The target is a DNA-binding response regulator of the OmpR family, from Actinomycetes: MTQNDAPRTAVVIEDDADIRFLLEATLAQAGFAVHSAGTGVEGVELVRVNQPLVTTLDISLPDIDGFEVARRLRTFSSTYLVMLTGRAEEIDTLLGLDAGADDYVTKPFRPRELRARIEAMLRRPRTLATPASTSPALAASSSSAPEAGQSPPSPVQAPNRVLTHRGLRLDVDARTVELDGSPIRLTRSEFDLLAALLASPNRVVSKNELVRRLWGEDYSTGVEVADADRRTVEVHLANLRRKLGEDASSPRFIETVRGVGYRLTPAR

The starting binder is a nanobody (VHH): EVQLVESGGGLVQPGRSLTLSCAASGFTIDDLILGWYRQAPGKQRELVAAILFSKIKYADSVKGRFTISRDNAKNSIYLQMNSLRPEDTALYYCAAKTSSEDEPYWGQGTQVTVSS

Predicted starting complex, target first:
């Protein structure tokens, strides 16, 4: 039991014991060590203590509502936050209030669907950030003359890949963002969307493509991107632009292309 | 049609064992919370055991004596009941529940009577 093998942790904040059990089982199936709370106040403390990679949060809690929980969490945590609601029409309200969640899911949901979204969020950015499929076999084969080392045939997206645009600096592996040298805190989804745009500097990226970047094609394969998922991306981008200090009428970094998607402003 | 059918109940002496079975038809059980509940005369229905994937929970009164299991290939769940006591006498129901707060799908129930 070492630091290198520390289990990924998740927190579940849900007052219904059966749904809490379902979420625990789903996250454990995804490989997480799970901690759960039946109240919002206990849930906030669990997130503080455990610093989980993923947190699921029911909107309806017996002590404080899920919006307030999310707001408190975002003062100290960038956990991947999934809010659960019993009514699909509540999603638009949740998005309009900007609680800081990464994803919104209606009940009932399928455990496989939730697990796939979480796995895509954790795996896809790292997998896409590099042809990390540079396999051990290849490395073993070439160990004979490791001149080695680093002057790689360019591990093309070296662990410290940095993307820049007009004063933004995003470090893919450290998951940090700076604007004009000052650090900016982003949620996981905001970070991933910014990284996707920075990696596509000369084209418009559609909302559908951004949805697929967040949740992966395996889950969305052969399936139309849902309106709620596109709406979620819109909210994440609006929140990102606000944190970057953008004015929509005169954007410094990100332009909206009405009816199509988003693109970076010209470099100069 | 969605159905849950229990079997394996009966009359048994204290200290003996029974295995209950629940077969599901009309749906697959892979992604559902599956459970056994019981209701003694004059009492409310209570959870005995629940399973989803590899996660299991038991009521305190049966922990260590009862074991829930599932067989996805047979679309079935089971309850192995050991060291039965008179207070385990009840109508035992199989249930399947989604991630909603709606009522579970219920079977018809199978009677277990522990008597000496």
């Amino acid at each position: 039991m070492t630091q290198n093998d520390a289990p990924r942790t998740a927190v579940v904040i849900e007052d219904d014991a059966d749904i809490r059990f379902l979420l625990e089982a789903t996250l454990a199936q995804a490989g997480f060590a799970v901690h759960s709370a039946g109240t919002g106040v206990e849930g906030v403390e669990l997130v503080r203590v455990n610093q989980p990679l993923v947190t699921t949060l029911d909107i309806s809690l017996p002590d404080i509502d899920g919006f307030e929980v999310a707001r408190r969490l975002r003062t100290f945590s960038s956990t991947y936050l999934v809010m659960l609601t019993g009514r699909a029409e509540e999603i638009d309200t949740l998005l309009g209030l900007d609680a800081g969640a990464d994803d919104y899911v209606t009940k009932p949901f399928r455990p496989r669907e939730l697990r796939a979204r979480i796995e895509a969020m954790l795996r896809r950015p790292r997998t896409l950030a590099t042809p990390a499929s540079t396999s051990p076999a290849l490395a073993a084969s070439s160990s004979s003359a490791p001149e080695a080392g680093q002057s790689p045939p360019s591990p093309v997206q070296a662990p410290n890949r940095v993307l820049t645009h007009r004063g933004l600096r995003l470090d893919v592996d450290a998951r940090t963002v700076e604007l004009d040298g000052s650090p900016i805190r982003l949620t996981r989804s905001e970070f991933d969307l910014l990284a996707a745009l920075l990696a596509s500097p000369n084209r418009v990226v559609s909302k559908n493509e951004l949805v697929r970047r967040l949740w992966g094609e395996d889950y969305s394969t052969g399936v139309e991107v849902a309106d709620a998922d596109r709406r979620t991306v819109e909210v994440h981008l609006a929140n990102l632009r606000r944190k970057l200090g953008e004015d929509a009428s005169s954007p410094r970094f990100i332009e909206t292309v009405r009816g199509v998607g988003y693109r970076l402003t010209p470099a100069r | 049609e969605v159905q849950l059918v229990e079997s394996g109940g009966g009359l048994v002496q204290p200290g003996r064992s029974l295995t209950l079975s629940c077969a599901a038809s009309g749906f697959t059980i892979d992604d559902l919370i599956l459970g056994w509940y019981r209701q003694a005369p004059g009492k409310q229905r209570e959870l005995v055991a629940a399973i989803l994937f590899s996660k299991i929970k038991y009521a305190d009164s049966v922990k260590g004596r009862f074991t829930i299991s599932r067989d996805n290939a047979k679309n079935s769940i089971y309850l192995q009941m050991n060291s039965l006591r008179p207070e385990d006498t009840a109508l035992y129901y199989c249930a399947a529940k989604t991630s909603s707060e709606d009522e579970p799908y219920w079977g018809q129930g199978t009677q277990v009577t522990v008597s000496s």

The site on the target combines a helical stretch from A17 to Q29, a loop from K107 to R110, and the helical residues P111, R112 and R115. Nonpolar side chains, including F21, L22, A25 and P111, lie among acidic and basic ones. The binder meets this surface mainly through CDR2 and CDR3, with some help from CDR1. Numbering is sequential along each chain and follows no antibody scheme.

All structures and binding changes described here are computational predictions, not experimental observations. Each variant is built on the current lead and compared with it, beginning with the starting binder.

## Variant 1: I56W and S99L

Binder I56, in CDR2, only grazes target F21. S99, in CDR3, rests against target L22 and F109 and hydrogen bonds to the F109 backbone. For the I56W and S99L variant, the predicted strength of binding shrinks sharply.

No reliable bound structure emerges. Leucine cannot make serine's side-chain hydrogen bond, and both substitutions add bulk, so either could be responsible.

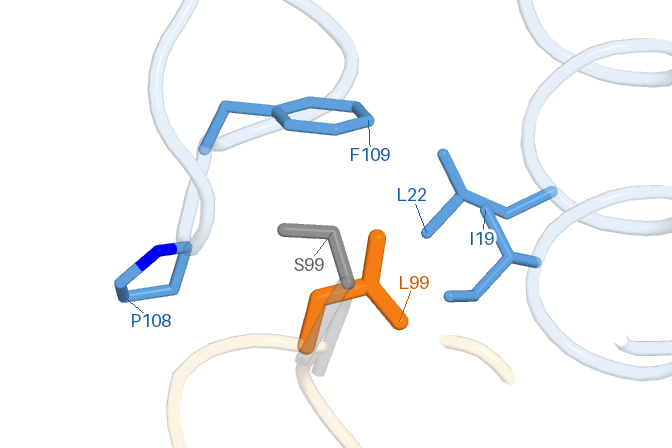
S99L is shown with the old side chain in gray, the new one in orange, and target I19, L22, P108 and F109 in blue. The close-ups each come from a single predicted structure, whose polar contacts are dashed; only those that persist from model to model count as bonds in the text.

## Variant 2: F53N

Binder F53, in CDR2, lays its ring against target A25, T26, Q29 and P111. The computed reading of F53N is a probable large loss in affinity.

The binder can no longer be placed with any certainty. Asparagine is smaller and polar, and presumably cannot replace a ring that spans both helical parts of the site.

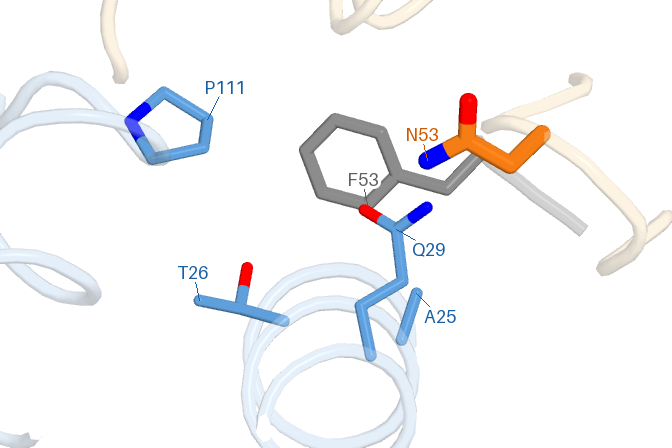
F53N is shown with target A25, T26, Q29 and P111.

## Variant 3: F53N and S100Y

The same replacement of the CDR2 ring is now paired with a change at binder S100, a CDR3 residue that touches target P108. With F53N and S100Y in place, predicted binding falls steeply.

Again there is no dependable complex. F53N alone has a similar effect, so the tyrosine evidently offers no rescue, although its own influence is unknown.

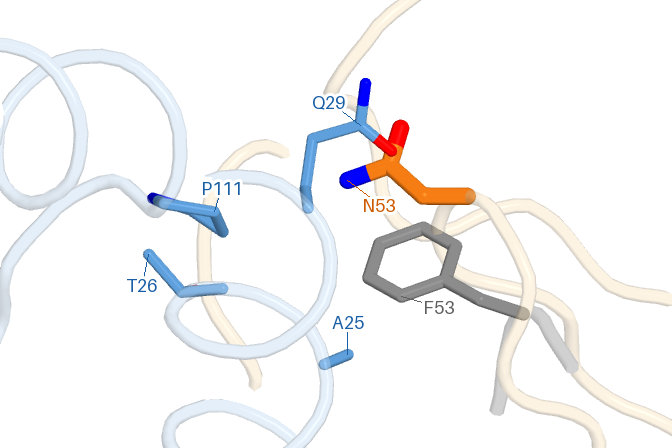
F53N, one of the two substitutions, appears beside target A25, T26, Q29 and P111.

## Variant 4: T98D and S100A

In CDR3, binder T98 lies at the edge of contact with target L22 and P108, while S100 rests on P108. The binder is altered by T98D and S100A, and its modelled grip on the target tightens.

D98 forms a salt bridge with target R110, and A100 also lies against that arginine. Elsewhere, binder K55 gains a salt bridge to target E24 and binder L52 reaches target F21, while CDR1 gives up contacts, including the bridge from its D31 to R110. Placing an acid beside R110 is a plausible source of the gain, although this variant does not separate the two substitutions. Both carry forward in the new lead.

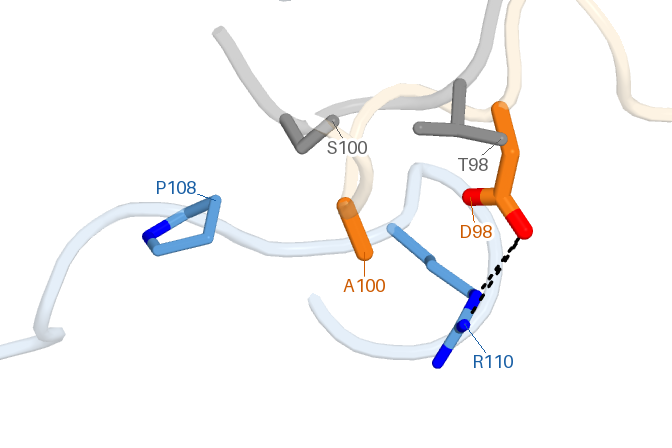
T98D and S100A are shown with target P108 and R110, with the previous binder superimposed on the new pose.

## Variant 5: K57R and D98E

In the current lead, K57 of CDR2 touches target F21 and forms a salt bridge with target D18, while binder D98 pairs with target R110. The verdict on K57R and D98E is improved predicted binding.

R57 keeps the F21 contact, though this model shows no bridge to D18, and E98 keeps the bridge to R110. Binder I33, L52 and A100 gain contacts with target L22, P111 and D18, respectively, while binder S99 loses its hydrogen bond to target F109. Both charges are preserved, so the longer side chains may let the binder settle more favorably. This variant becomes the current lead.

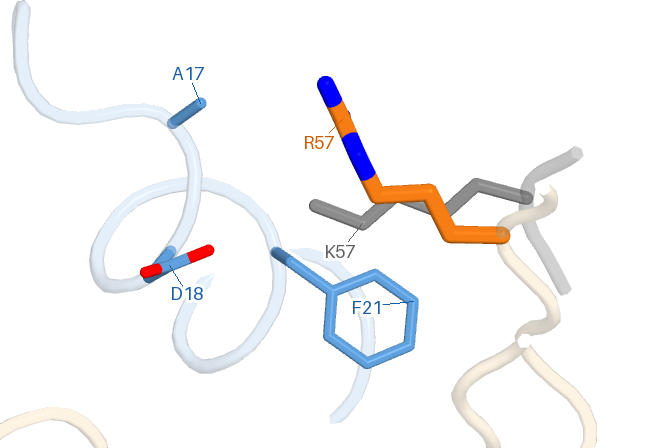
K57R is shown with target A17, D18 and F21.

## Variant 6: A100S

Binder A100 now sits against target D18 and I19. For the A100S variant, which restores the starting residue, the computed strength of binding declines.

S100 lies against target F109 instead and hydrogen bonds to its backbone, while binder E101 loses its packing with target I19 and K107. The hydroxyl may draw CDR3 toward the target loop at the expense of better contacts. Additional hydrogen bonds do not necessarily improve an interface, and alanine stays.

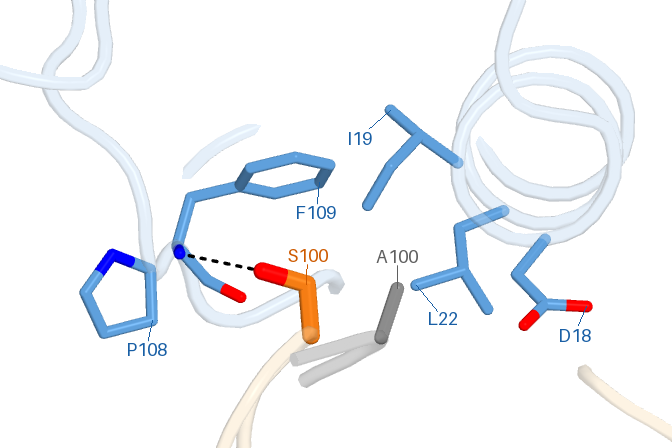
A100S is shown among target D18, I19, L22, P108 and F109.

## Variant 7: R57Y and E98D

Binder R57 lies against target F21, and binder E98 both packs and pairs with target R110. Taken together, R57Y and E98D are predicted to cost affinity.

Y57 still touches F21, and D98 retains the salt bridge but not the packing. The contacts that binder I33, L52 and A100 gain in variant 5 disappear. This reversal suggests that the reach of the acid influences how the binder sits, although the tyrosine may also contribute.

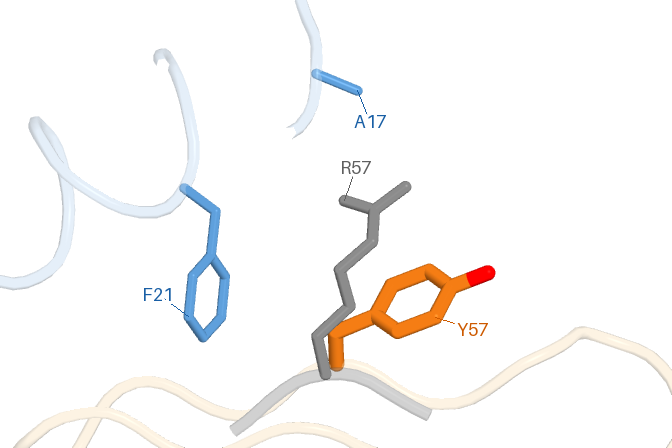
R57Y is shown beside target A17 and F21.

## Variant 8: I51P and K55R

In CDR2, binder I51 makes only glancing contact with target F21, whereas K55 lies along target F21, E24 and A25. With I51P and K55R in place, modelled binding drops greatly.

No trustworthy pose is available to explain the drop. Proline removes a backbone hydrogen bond donor and could distort the strand entering CDR2, but the more conservative K55R cannot be cleared.

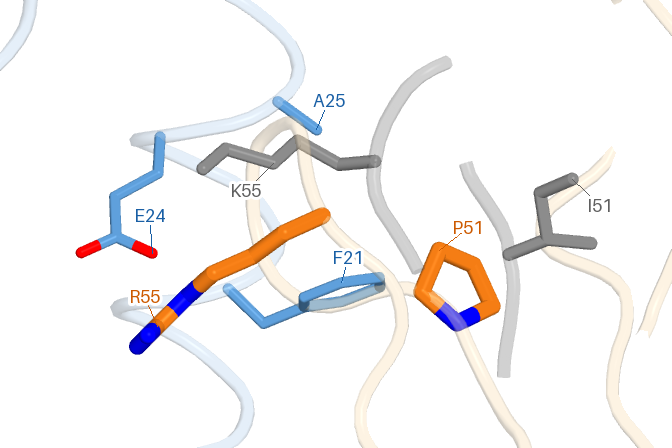
I51P and K55R are shown with target F21, E24 and A25, with the variant superimposed on the lead's pose.

## Variant 9: K55G and E98S

Binder K55 covers target F21, E24 and A25, and binder E98 pairs with target R110. K55G and E98S alter both positions, and the predicted grip loosens severely.

The bound arrangement becomes uncertain. Glycine has no side chain to pack and serine has no charge, so the variant probably weakens two separate points of attachment.

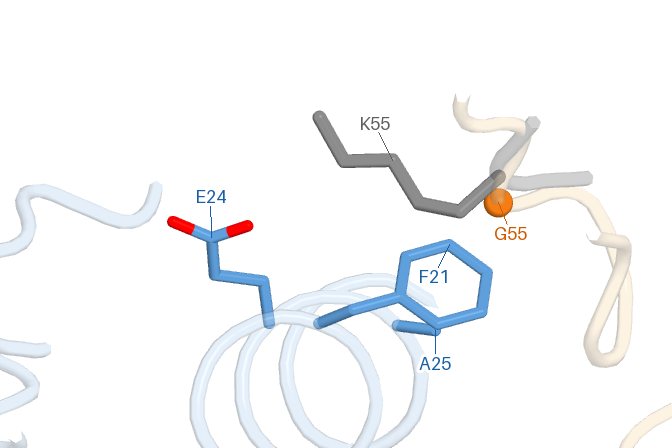
K55G is shown with target F21, E24 and A25.

## Variant 10: I56L and S99I

In the current lead, binder I56 just brushes target F21, and binder S99 has only marginal contact with target L22, P108 and F109. The computed verdict on I56L and S99I is greatly reduced binding.

The variant has no well-defined pose. As in variant 1, these positions change together and cannot be judged separately. A lightly contacting residue may still shape a loop or occupy a space too tight for a larger one.

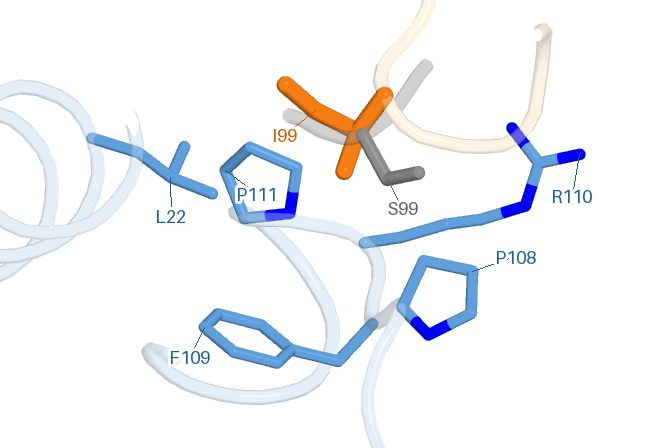
S99I is shown among target L22, P108, F109, R110 and P111.

## Variant 11: K55I and R57I

Binder K55 and R57 both touch target F21, and K55 extends to target E24 and A25. For the K55I and R57I variant, the expected strength of binding shrinks markedly.

I57 stays against F21, but I55 contacts only target A25 and A28. Binder F53 loses touch with A25, while binder S54 gains a hydrogen bond to target Q29. Short, branched, neutral side chains probably suit this acidic helix less well than long, positive ones.

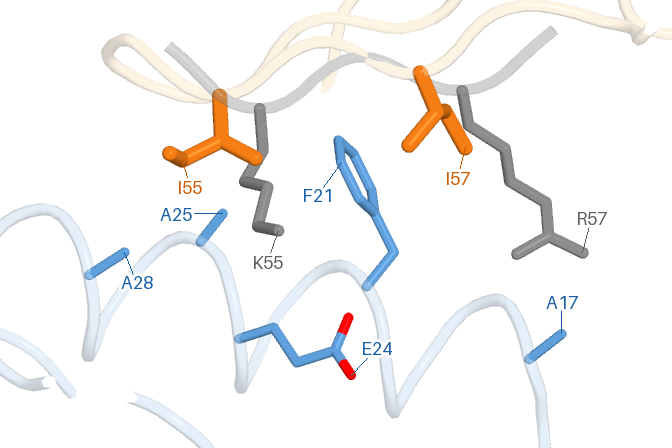
K55I and R57I are shown with target A17, F21, E24, A25 and A28.

## Variant 12: F53Q

Binder F53 still spans target A25, T26, Q29 and P111. The prediction for F53Q is a probable heavy loss in affinity.

No convincing complex results. Glutamine reaches farther than the asparagine of variant 2 yet also fares poorly, which suggests that the position needs the broad face of a ring.

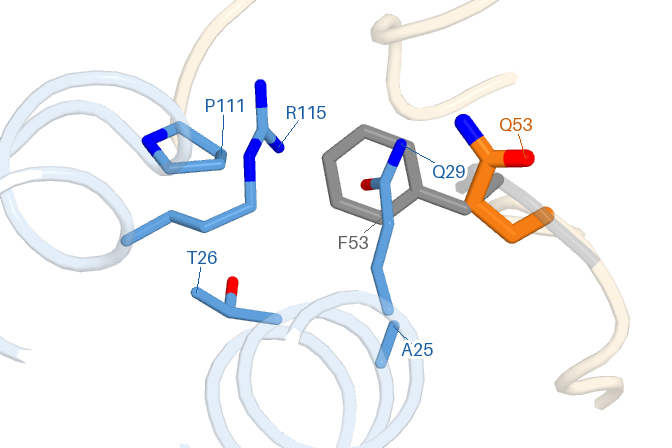
F53Q is shown with target A25, T26, Q29, P111 and R115.

## Variant 13: I51V and L52D

Binder I51 scarcely meets target F21, but its neighbor L52 nestles among target F21, L22, A25 and P111. With I51V and L52D in place, predicted binding falls far below that of the lead.

The binder's placement is unresolved. Burying a carboxylate among nonpolar residues is costly, making L52D the likelier cause, although it is not tested alone.

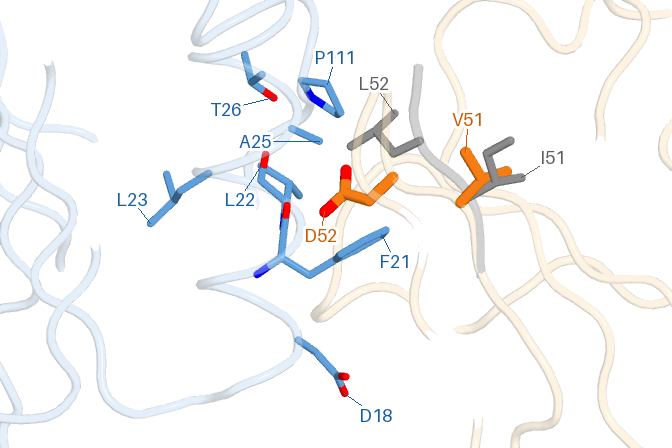
I51V and L52D are shown near target F21, L22, A25 and P111, with the variant overlaid on the lead's pose.

## Variant 14: A50G and R57Y

Binder A50 and R57, both in CDR2, press against target F21. The binder is altered by A50G and R57Y, and its computed hold becomes much weaker.

No secure pose is found. Glycine removes a contacting methyl group and loosens the backbone, while tyrosine removes a positive charge near target D18. Either might unsettle the packing around F21.

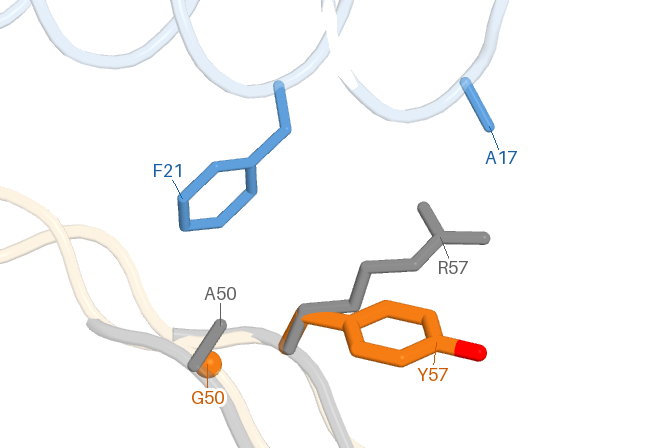
A50G and R57Y are shown with target A17 and F21.

## Variant 15: L52F and S99T

Binder L52 occupies the nonpolar patch of target F21, L22, A25 and P111, while binder S99 skims target L22, P108 and F109. The verdict on L52F and S99T is much poorer predicted binding.

The new contacts cannot be assigned reliably. Both substitutions keep the general chemistry while adding volume, so crowding at either position is a reasonable inference.

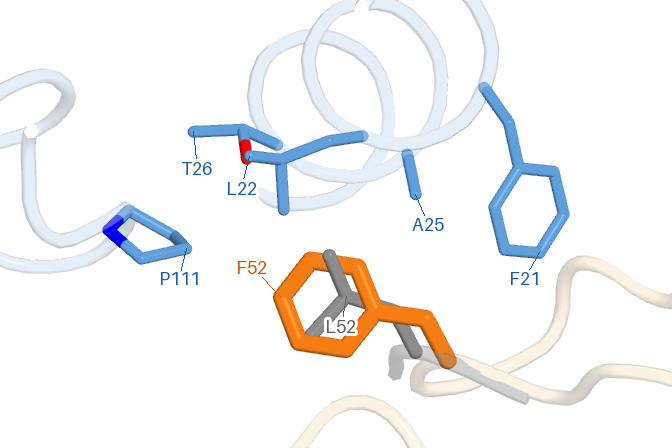
L52F is shown among target F21, L22, A25, T26 and P111.

## Variant 16: F53Y

The ring of binder F53 rests on target A25, T26, Q29 and P111. For the F53Y variant, the predicted strength of binding grows.

Y53 preserves all of that packing and adds a hydrogen bond to target R115. Unlike asparagine or glutamine, tyrosine supplies a polar group without giving up the ring, which probably explains the gain. This variant becomes the current lead.

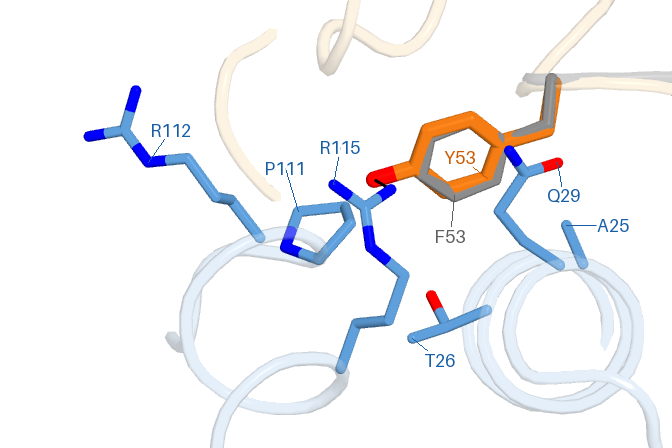
F53Y is shown with target A25, T26, Q29, P111, R112 and R115.

## Variant 17: K55F and A100W

Binder K55 lies along target F21, E24 and A25 and forms a salt bridge with E24. Binder A100 touches target D18 and I19. The computed reading of K55F and A100W is a probable large drop in affinity.

F55 keeps the packing and reaches target A28, but cannot form the salt bridge. W100 touches target D18 and F21 and hydrogen bonds to D18, while binder E101 loses contact with I19. The lost charge, the added bulk or both apparently outweigh the new contacts, and neither substitution is kept.

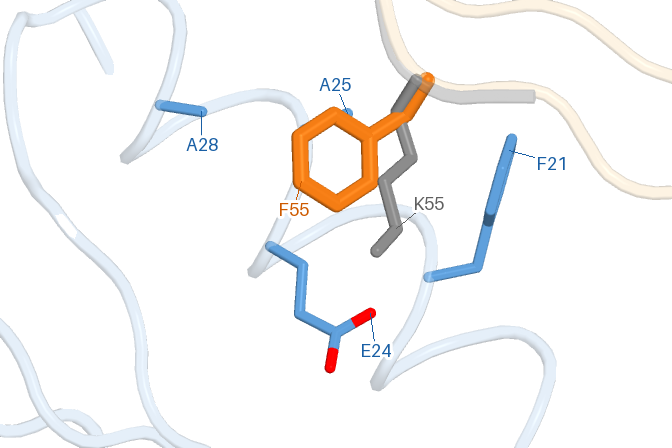
K55F is shown with target F21, E24, A25 and A28.

## The resulting design

The best design overall is variant 16, which differs from the start by F53Y, K57R, T98E and S100A and is predicted to bind far more strongly. Its sequence is: EVQLVESGGGLVQPGRSLTLSCAASGFTIDDLILGWYRQAPGKQRELVAAILYSKIRYADSVKGRFTISRDNAKNSIYLQMNSLRPEDTALYYCAAKESAEDEPYWGQGTQVTVSS

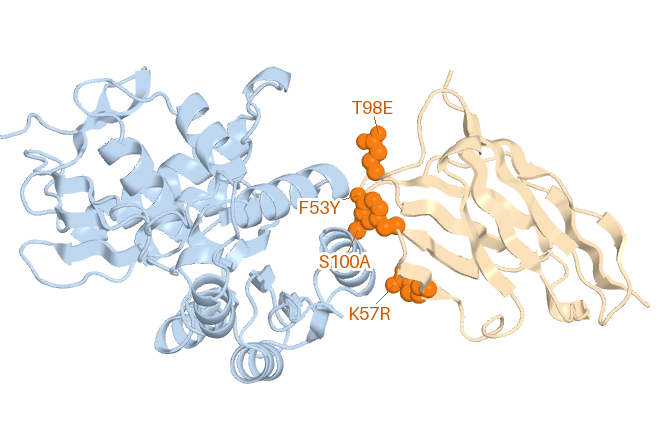
The whole complex is shown with the target in pale blue, the binder in pale orange, and the side chains of F53Y, K57R, T98E and S100A as orange spheres.

## What the target favors

The predictions favor a nonpolar center built mainly from CDR2. Binder A50 meets target F21, binder L52 fits among target F21, L22, A25 and P111, and I33 of CDR1 adds contact with L22. Position 53 does best with an aromatic ring, particularly tyrosine, which also reaches target R115.

Around this center, the predictions favor complementary charges, mostly on long side chains. In the well-defined final model, binder K55 pairs with target E24, E98 having paired with target R110 in earlier leads but showing no such contact here. Binder R57 pairs with target D18, lies against F21 and hydrogen bonds to the A17 backbone, and binder D31 pairs with target R115. In CDR3, alanine is preferred to serine at position 100, against target D18 and I19, while binder E101 packs with target I19, K107 and P108.

The clearest change to avoid is replacing the ring at binder position 53 with an amide. Paired substitutions also argue, less directly, against charge or extra bulk at 52, neutral residues at 55 and 57, larger residues at 99 and 100, glycine at 50 and proline at 51. Overall, the predictions favor a closely fitted nonpolar core with matched charges at its rim.